# Changing an antibody Fv at its interface with ParE

The starting design is an antibody Fv, made of a VH and a VL chain, modelled against the plasmid stabilization system protein ParE from Acidobacteriota.

ParE sequence: MRIVWTESAADDLASIVEHISEDSVEAARSVARAIFAGVLNLRQMPHVGRKRSADNSRELVFAPWPYVVLYEVSGDRIYVKAIRHTSRDWSR

Starting Fv sequences: VH: QVQLVQSGAEVKKPGSSVKVSCKASGYTFSVHGMHWVRQAPGQGLEWIGVIIPIIDEAAYNQKFKGRATITADKSTSTAYMELSSLRSEDTAVYYCARGGSRKFFSVGLMDVWGQGTLVTVSS VL: QIQLTQSPSSLSASVGDRVTITCSASSSVNNIYWYQQKPGKAPKAWIYKTSNLVSGVPSRFSGSGSGTDYTLTISSLQPEDFATYYCQQYEDYTWTFGGGTKVEIK

The predicted pose of the binder on its target:
């Protein structure tokens, strides 16, 4: 499986990290490392994320962090589509 | 202004190591990838690897795995590339390059380049 | 890994000529990025996401393609366009360049 970051997802990550960094660089590092590690693990476990009812995408959860990664498995590629905050109602 | 300033030219003997520095200014160093790319005389561009400083983890071209080490120092906004066990075919100009602008972000693009550092490996 | 083959490796052209450079990928890619390099200088970002011109790039440049086949076109070659052009792709944390196409004065 090959990981492909969309431009939108990469921008989401950068925005999240910059926002958190205003208050805590250490927290920003922890969130960034958790998201990158979780996404990298999709190479081995592409179906670990929960299927969404709204489309063919999956959600990767990063407890205790309030973020989910939206991704899609298509052929031999995994498309990282977005990163969303869990307190938002983005599944609609 | 976004700027990448690299360390000066180096002459090295085979079997030694070189460490090239790249000082960044004018942007948020920690959240942009910093790539290293080399170009042997008369040859094309060859990607070595990339680091995202906040994560402090690097990805490498398989060709250089085991010989190249890419690091970043967030306190000085400086990236480093060290190449060990040098050979004559490692003679090249070594560039650092910033991955993508945040405002008009493109994951694949290297949008700002350093001036290059000539490394010459000769007996 | 994905290999990019540029064609031709070099070409000679006159000011005002239409120039087309190709970049062929060994398997399907999502986007191609282009760089211009002049002798003794660092490369400059030129085209991103296949068809988008980097700010400051003249409108005589265009990019197109999909799948495995991509092109960079200069509609009317100018003296400042004589350079080497590289295509590039990324996938799975790996960045790959083509071999370059040198555009020379005839």
């Amino acid at each position: 499986m090959r990981i492909v970051w969309t431009e939108s997802a990469a921008d989401d990550l950068a925005s999240i990290v910059e926002h958190i960094s205003e208050d805590s660089v250490e927290a920003a590092r922890s969130v960034a490392r958790a998201i990158f590690a979780g996404v990298l693990n999709l190479r081995q476990m592409p179906h670990v994320g929960r299927k969404r009812s709204a489309d063919n995408s999956r959600e990767l959860v990063f407890a205790p962090w309030p973020y989910v990664v939206l991704y899609e498995v298509s052929g031999d590629r995994i498309y990282v589509k977005a990163i969303r905050h869990t307190s938002r109602d983005w599944s609609r | 202004q976004v700027q990448l300033v690299q360390s000066g030219a180096e002459v090295k003997k085979p079997g030694s190591s070189v460490k090239v520095s790249c000082k960044a200014s004018g942007y948020t160093f920690s959240v942009h990838g910093m790539h290293w790319v080399r170009q042997a005389p008369g040859q094309g561009l060859e990607w070595i690897g990339v680091i995202i400083p906040i994560i402090d983890e690097a990805a490498y071209n398989q060709k250089f795995k085991g010989r190249a080490t890419i690091t970043a120092d967030k306190s000085t906004s400086t990236a480093y590339m060290e190449l060990s066990s040098l050979r004559s075919e490692d003679t090249a100009v070594y560039y650092c390059a910033r991955g993508g602008s945040r405002k008009f972000f493109s994951v694949g693009l290297m949008d700002v380049w350093g001036q290059g550092t000539l490394v010459t490996v000769s007996s | 890994q994905i290999q990019l083959t540029q064609s031709p490796s070099s070409l000679s052209a006159s000011v005002g000529d239409r120039v087309t450079i190709t970049c062929s990928a060994s398997s399907s890619v999502n986007n191609i990025y282009w760089y211009q390099q002049k002798p003794g200088k660092a490369p400059k970002a030129w085209i991103y996401k296949t068809s988008n011109l980097v700010s400051g790039v003249p409108s005589r440049f265009s990019g197109s393609g999909s799948g495995t086949d991509y092109t960079l076109t200069i509609s009317s070659l100018q003296p400042e366009d004589f350079a080497t052009y590289y295509c590039q792709q990324y996938e799975d944390y790996t960045w790959t360049f083509g071999g370059g196409t040198k555009v020379e004065i005839k």

Every structure and binding outcome here comes from computation, not measurement. Residues are numbered sequentially along each chain, not by an antibody scheme. Those of the Fv are marked VH or VL, and all others belong to ParE.

VH lies mainly against ParE's helices. In CDR-H2, VH Ile52, VH Ile54 and VH Ile55 cover a patch formed by Val17, Arg29, Ala32 and Phe36. In CDR-H3, VH Arg102 makes salt bridges with Asp11 and Glu18, while VH Ser106 and VH Val107 hydrogen-bond to Glu7. VL mainly meets the strands, where VL Glu91 pairs with Arg2 and Arg77, and VL Tyr93 rests against Ile3 and Trp5.

## The VL loops around Trp5, Glu7 and Tyr79

Bearing the VL Y93F substitution, the Fv is predicted to bind ParE about as strongly as the starting design, so the change is not kept. The tyrosine, in CDR-L3, touches Ile3, Trp5, Phe36 and Leu40 and hydrogen-bonds to Trp5. Phenylalanine lacks the hydroxyl and loses that bond, but its ring still meets Trp5 and Phe36. The pose also shifts, adding CDR-H2 contacts and shedding others, so gains and losses may cancel.

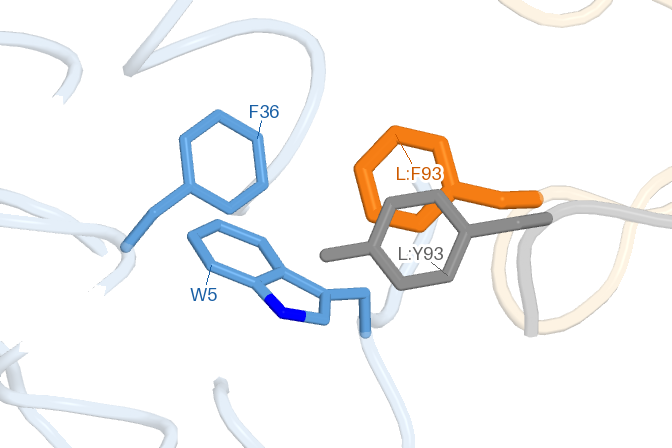
VL Y93F beside Trp5 and Phe36, with the earlier Fv laid onto the new pose, the old side chain in gray, the new one in orange and ParE residues in blue. Each close-up shows one of several predicted models, with close polar atoms joined by dashes; a bond that most other predictions lack is treated as absent in the text.

Grafting VL Y33R onto the starting design greatly loosens its predicted grip. The original CDR-L1 tyrosine only grazes Glu7. Arginine might seem a natural partner for that acid, but the variant cannot be placed reliably on ParE, so there are no new contacts to explain the result. One possibility is that the aromatic ring supports the surrounding loops.

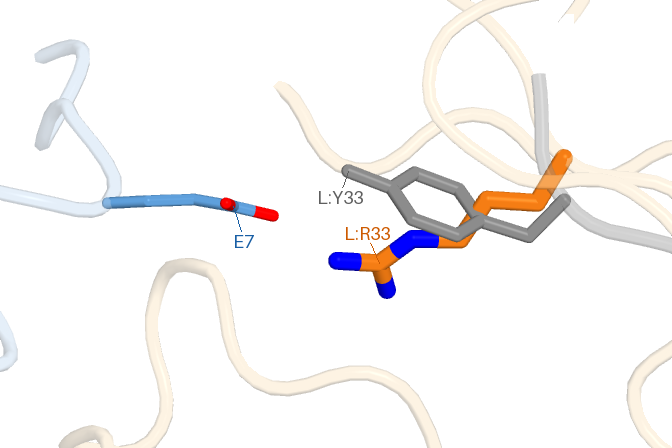
VL Y33R, shown with Glu7 of ParE.

The predicted affinity conferred by VL N30S trails that of the starting design. Asparagine at this CDR-L1 position lies against Tyr79, whereas the shorter serine only brushes Val4, Arg77 and Tyr79. The lost reach probably costs more than a new contact between VL Ile2 and Arg2 repays.

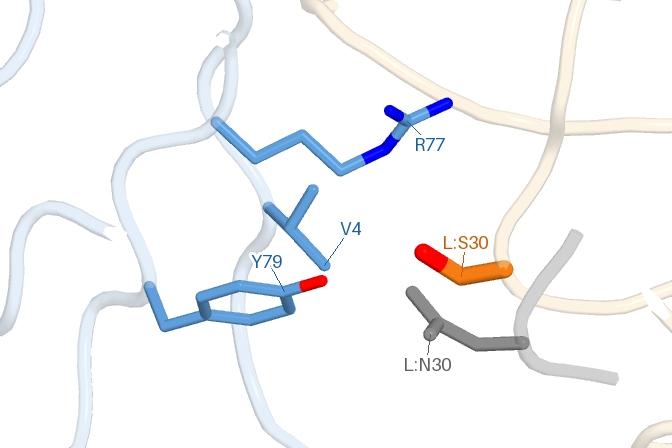
VL N30S, shown with Val4, Arg77 and Tyr79 of ParE.

## Phe36 and Arg77

With the VH I52L substitution, the Fv is expected to bind less strongly. Both isomers touch Phe36, and elsewhere VH Ile55 gains contact with Arg33 while VL Glu91 loses Val4. These differences do not clearly explain the drop, though isoleucine's branch near the backbone may fit this part of CDR-H2 better.

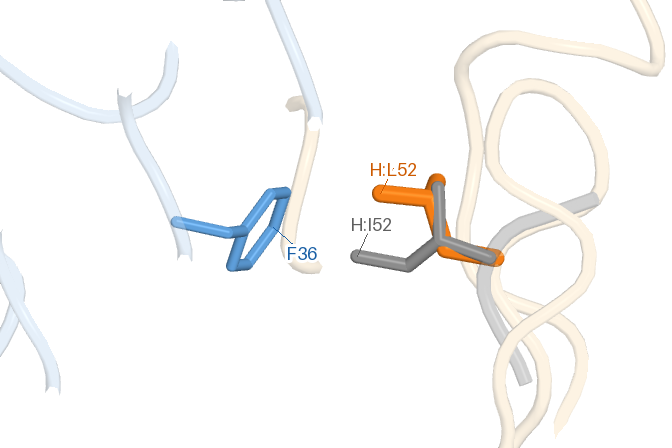
VH I52L, shown with Phe36 of ParE.

Introducing VL S28E leaves the modelled grip about the same, and the starting design remains the best so far. This CDR-L1 residue hydrogen-bonds to Arg77 through its backbone, which either amino acid can do. The glutamate forms no salt bridge, a reminder that nearby opposite charges do not always pair.

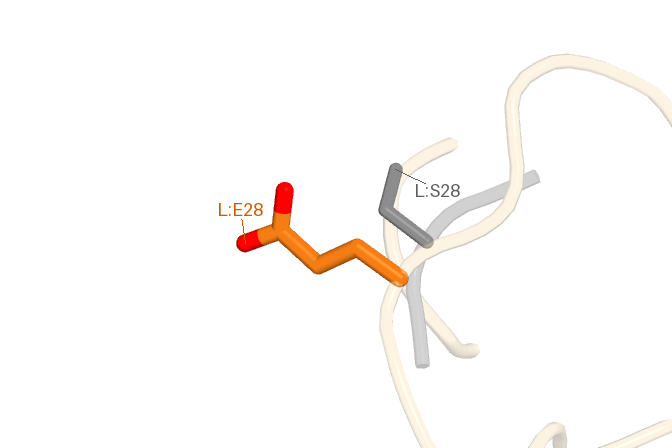
The site of VL S28E, with no ParE residue near enough to be drawn.

## CDR-H3, CDR-L3 and the surrounding loops

The computed affinity conferred by VH G108S, VL V54A and VL T94P together falls far below that of the starting design. None of the original residues, in CDR-H3, CDR-L2 and CDR-L3 respectively, touches ParE consistently, and the variant has no dependable binding pose. Replacing glycine or introducing proline restricts the backbone and could reshape a loop, but no single change can be blamed.

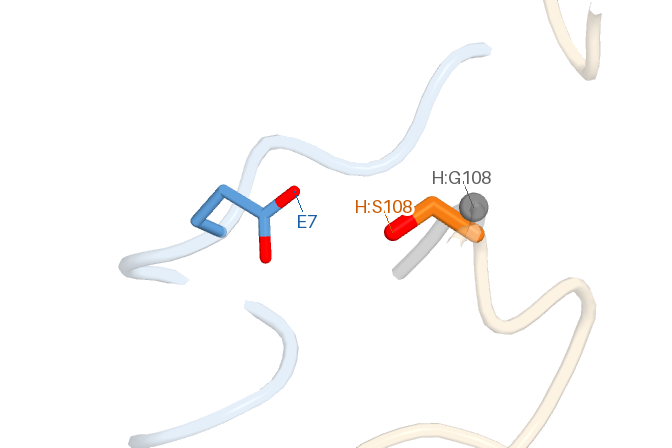
VH G108S and Glu7 of ParE, with the variant laid onto the earlier design's pose.

Carrying VH E57D, VH V107N and VL E91I, the Fv is predicted to bind less strongly than the starting design. Shortening VH Glu57 ends a faint contact with Arg33. Replacing VH Val107 removes its contact with Trp5 and its backbone hydrogen bond to Glu7. VL Ile91 still touches Arg2 but cannot make the glutamate's salt bridges to Arg2 and Arg77. Any of these losses could contribute.

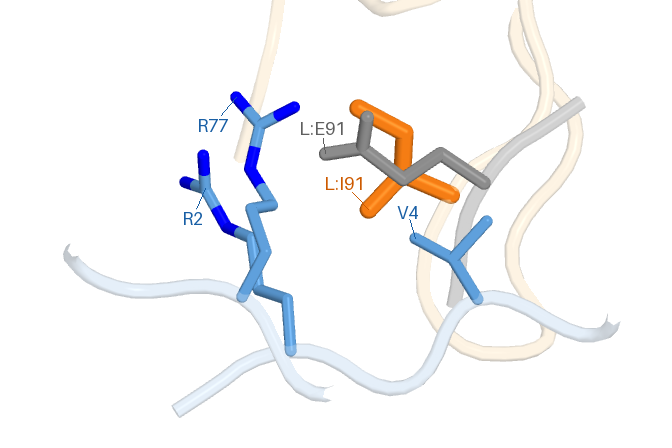
VL E91I, shown with Arg2, Val4 and Arg77 of ParE.

Grafting VH G33N onto the starting design improves its predicted grip, and this variant becomes the best design so far. Neither residue at this CDR-H1 position makes a lasting contact with ParE, but the Fv settles differently. VH Ile54 gains contact with Ala28 and a backbone hydrogen bond to Arg29, and VH Ile55 now leans on Arg33 instead of hydrogen-bonding to it. Meanwhile VH Val107 leaves Trp5, and VL Ser28 releases Arg77. The benefit seems indirect, perhaps arising from how asparagine positions the neighbouring loops.

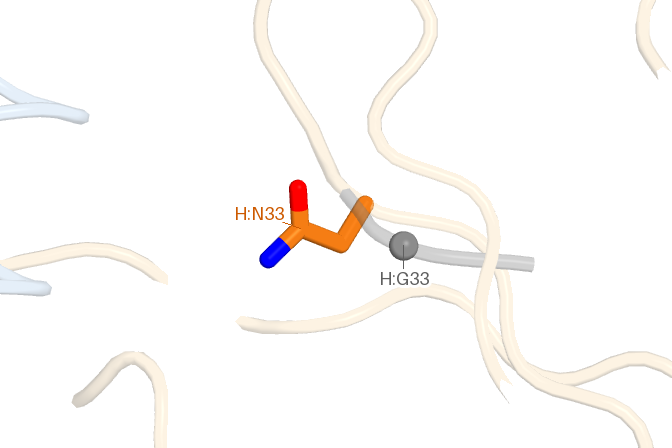
The site of VH G33N, with no ParE residue near enough to be drawn.

## Trp5 and the acidic stretch from Glu7 to Asp12

The predicted affinity conferred by VH R102N, VH G108D and VL Y33N is far below that of the best design so far, which now carries VH G33N. In that design, VH Arg102 forms a salt bridge with Asp12, lies against Asp11 and hydrogen-bonds to the Ser8 backbone. VL Tyr33 hydrogen-bonds to Glu7, which VH Gly108 just reaches. The variant's placement is uncertain, but removing a positive charge and adding a negative one beside these acids is plausibly unfavorable.

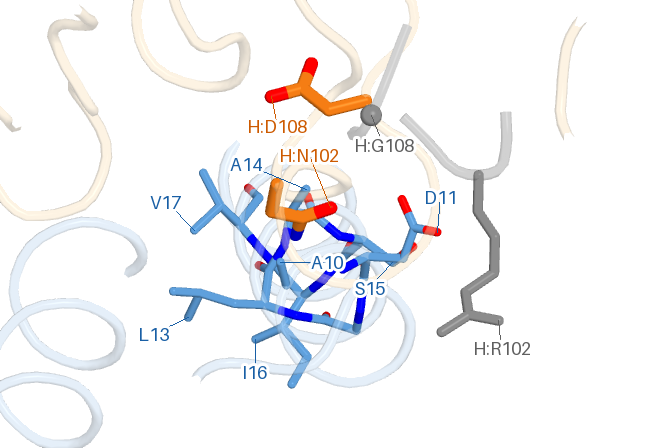
VH R102N and VH G108D with ParE residues Ala10 through Val17, the variant laid onto the earlier design's pose.

Bearing VH V31H, VH S106R and VL K49W, the Fv is expected to bind far less strongly than the best design so far. Beforehand, VH Val31 touches Glu18, VH Ser106 hydrogen-bonds to Glu7, and VL Lys49 lies along Glu7 while pairing with Asp11. No trustworthy pose emerges afterwards. Each replacement is bulkier, so crowding is a reasonable guess, as is the loss of the lysine's salt bridge.

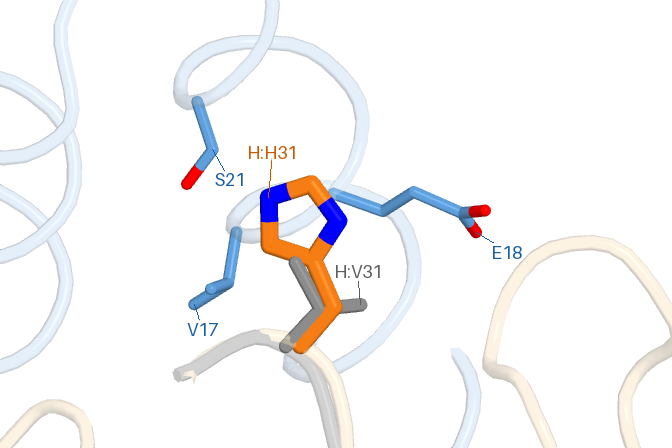
VH V31H with Val17, Glu18 and Ser21 of ParE, the variant laid onto the earlier design's pose.

Adding VL Y93F, this time alongside VH G33N, leaves the computed grip essentially unchanged, and tyrosine stays. Here the tyrosine touches Trp5, while phenylalanine touches both Trp5 and Phe36. The same outcome in two backgrounds suggests that the hydroxyl contributes little.

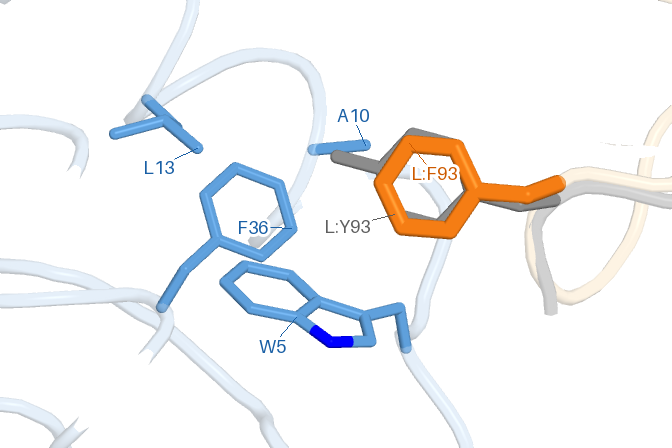
VL Y93F, shown with Trp5, Ala10, Leu13 and Phe36 of ParE.

The modelled affinity conferred by VH F105G exceeds that of the best design so far, and the change is carried forward. This CDR-H3 phenylalanine meets Ala10 in the starting design but by now has no stable contact with ParE, and glycine has none either. A salt bridge appears elsewhere, between VH Asp56 and Arg33. Removing an unengaged ring and freeing the backbone may let the Fv seat itself better.

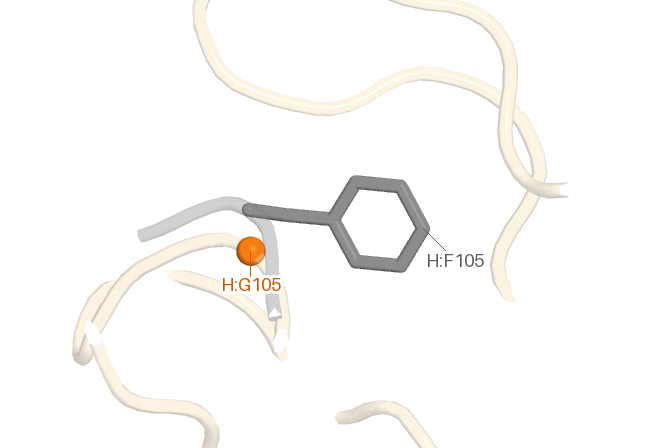
The site of VH F105G, with no ParE residue near enough to be drawn.

With VH G108S, VL E91Y and VL T94L added, the Fv is predicted to bind more strongly than the best design so far, and all three changes are kept. VH Ser108 hydrogen-bonds to Glu7, where glycine had no consistent contact, and VL Asn30 gains a bond to the same acid. VL Glu91, which by this stage only skims Trp5, gives way to a tyrosine that rests on Val4. VL position 94 remains without a regular partner on ParE.

In exchange, the salt bridge from VH Asp56 to Arg33 disappears, as do hydrogen bonds from VH Ser106 to Asp11 and between the backbones of VL Asp92 and Trp5. Credit belongs to the set of changes. VH G108S also appears in the poorly ranked variant with VL V54A and VL T94P, which shows how little a combined result says about one member.

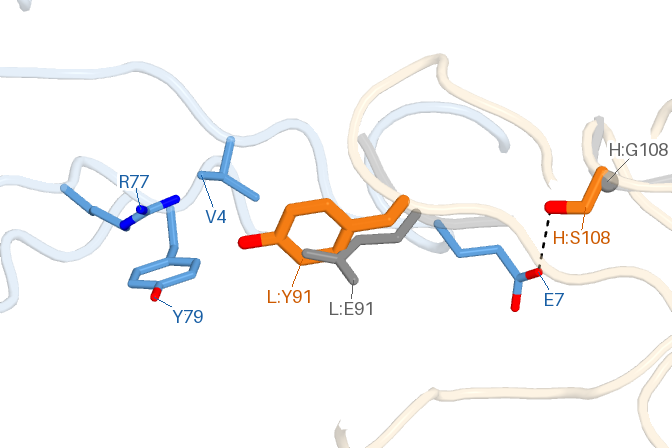
VL E91Y and VH G108S, shown with Val4, Glu7, Arg77 and Tyr79 of ParE.

## The helical face from Val17 to Phe36

Grafting VH I54E onto the best design so far loosens its predicted grip. Isoleucine nestles among Val17, Ala28, Arg29 and Ala32. Glutamate retains only Val17 and Ala32 and makes no salt bridge with Arg29, while VL Tyr93 loses contact with Ala10. A carboxylate is probably a poor match for this largely nonpolar patch, even with an arginine close by.

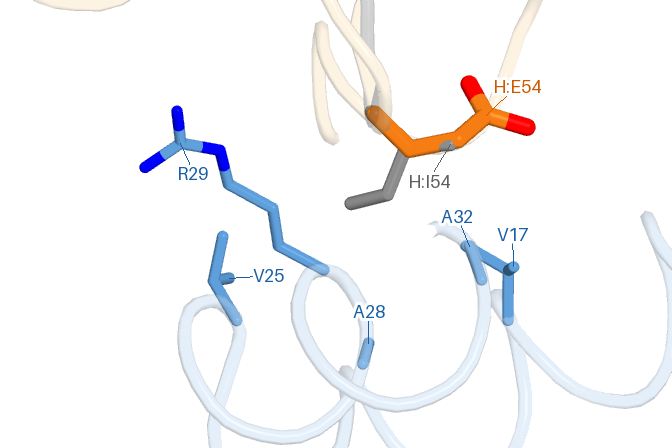
VH I54E, shown with Val17, Val25, Ala28, Arg29 and Ala32 of ParE.

The expected affinity with VH I55V roughly equals that of the best design so far, so isoleucine is retained. Valine, shorter by one carbon, keeps the contacts with Ala32 and Arg33 but no longer reaches Phe36. That particular contact appears to be dispensable.

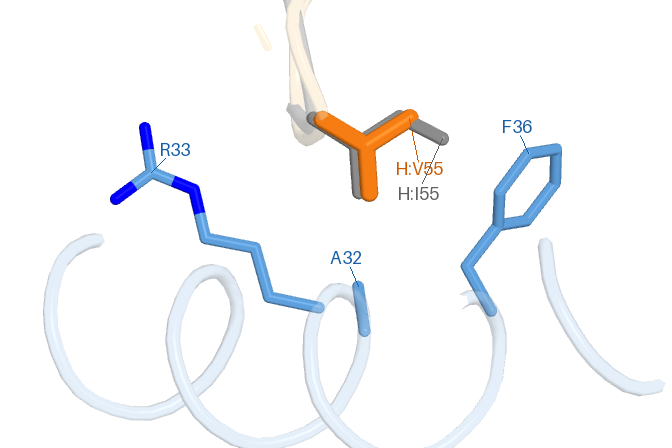
VH I55V, shown with Ala32, Arg33 and Phe36 of ParE.

Bearing VH T28I, the Fv binds with about the same predicted strength, and the change is not adopted. The CDR-H1 threonine makes glancing contact with Val25, and isoleucine touches Ser21 and Val25 just as lightly. The position is probably too peripheral for extra hydrophobic surface to matter.

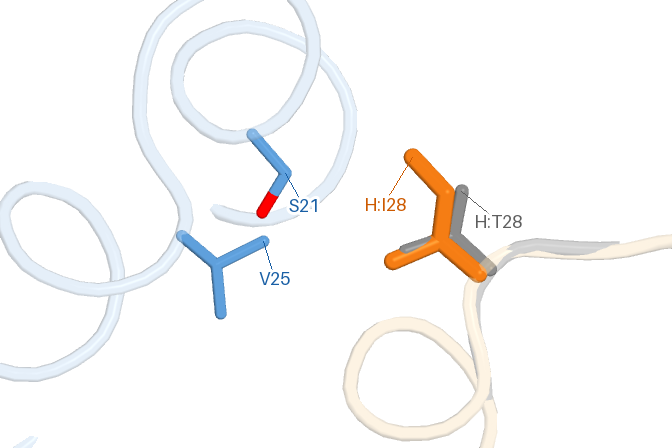
VH T28I, shown with Ser21 and Val25 of ParE.

## The whole interface

The best design overall carries VH G33N, VH F105G, VH G108S, VL E91Y and VL T94L. It is predicted to bind far better than the starting design, and its interface is modelled with confidence.

Final Fv sequences: VH: QVQLVQSGAEVKKPGSSVKVSCKASGYTFSVHNMHWVRQAPGQGLEWIGVIIPIIDEAAYNQKFKGRATITADKSTSTAYMELSSLRSEDTAVYYCARGGSRKFGSVSLMDVWGQGTLVTVSS VL: QIQLTQSPSSLSASVGDRVTITCSASSSVNNIYWYQQKPGKAPKAWIYKTSNLVSGVPSRFSGSGSGTDYTLTISSLQPEDFATYYCQQYYDYLWTFGGGTKVEIK

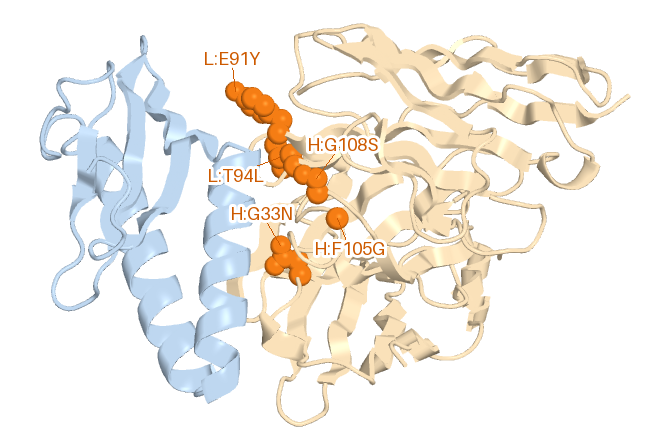
The whole final complex, with ParE in pale blue, the Fv in pale orange and the side chains that differ from the start as orange spheres.

On ParE's helical face, the predictions favor branched, nonpolar side chains in CDR-H2. Isoleucine is preferred to glutamate at VH 54 and to leucine at VH 52, while VH 55 accepts isoleucine or valine.

Along the acidic stretch, they favor a positive charge and hydrogen-bond donors. VH Arg102 pairs with Asp12, the backbone of VH Val107 bonds to Asp11, and VH Ser108, VL Asn30, VL Asn31 and VL Tyr33 surround Glu7. At the strand carrying Val4 and Trp5, the favored design uses aromatic rings: VL Tyr91 meets Val4, and VL Tyr93 meets Trp5, where phenylalanine serves about as well in the earlier designs. VL Tyr90 and VL Asp92 hold the Trp5 backbone, and the aspartate also pairs with Arg2. Many of these roles are read from the modelled contacts and are not isolated by single changes.

Away from direct contact, the predictions favor asparagine at VH 33 and glycine at VH 105. They disfavor a negative charge at VH 54, arginine at VL 33 and serine at VL 30. With less certainty about the cause, they also disfavor combinations that bring bulk or negative charge to the loops facing Glu7, Asp11 and Asp12.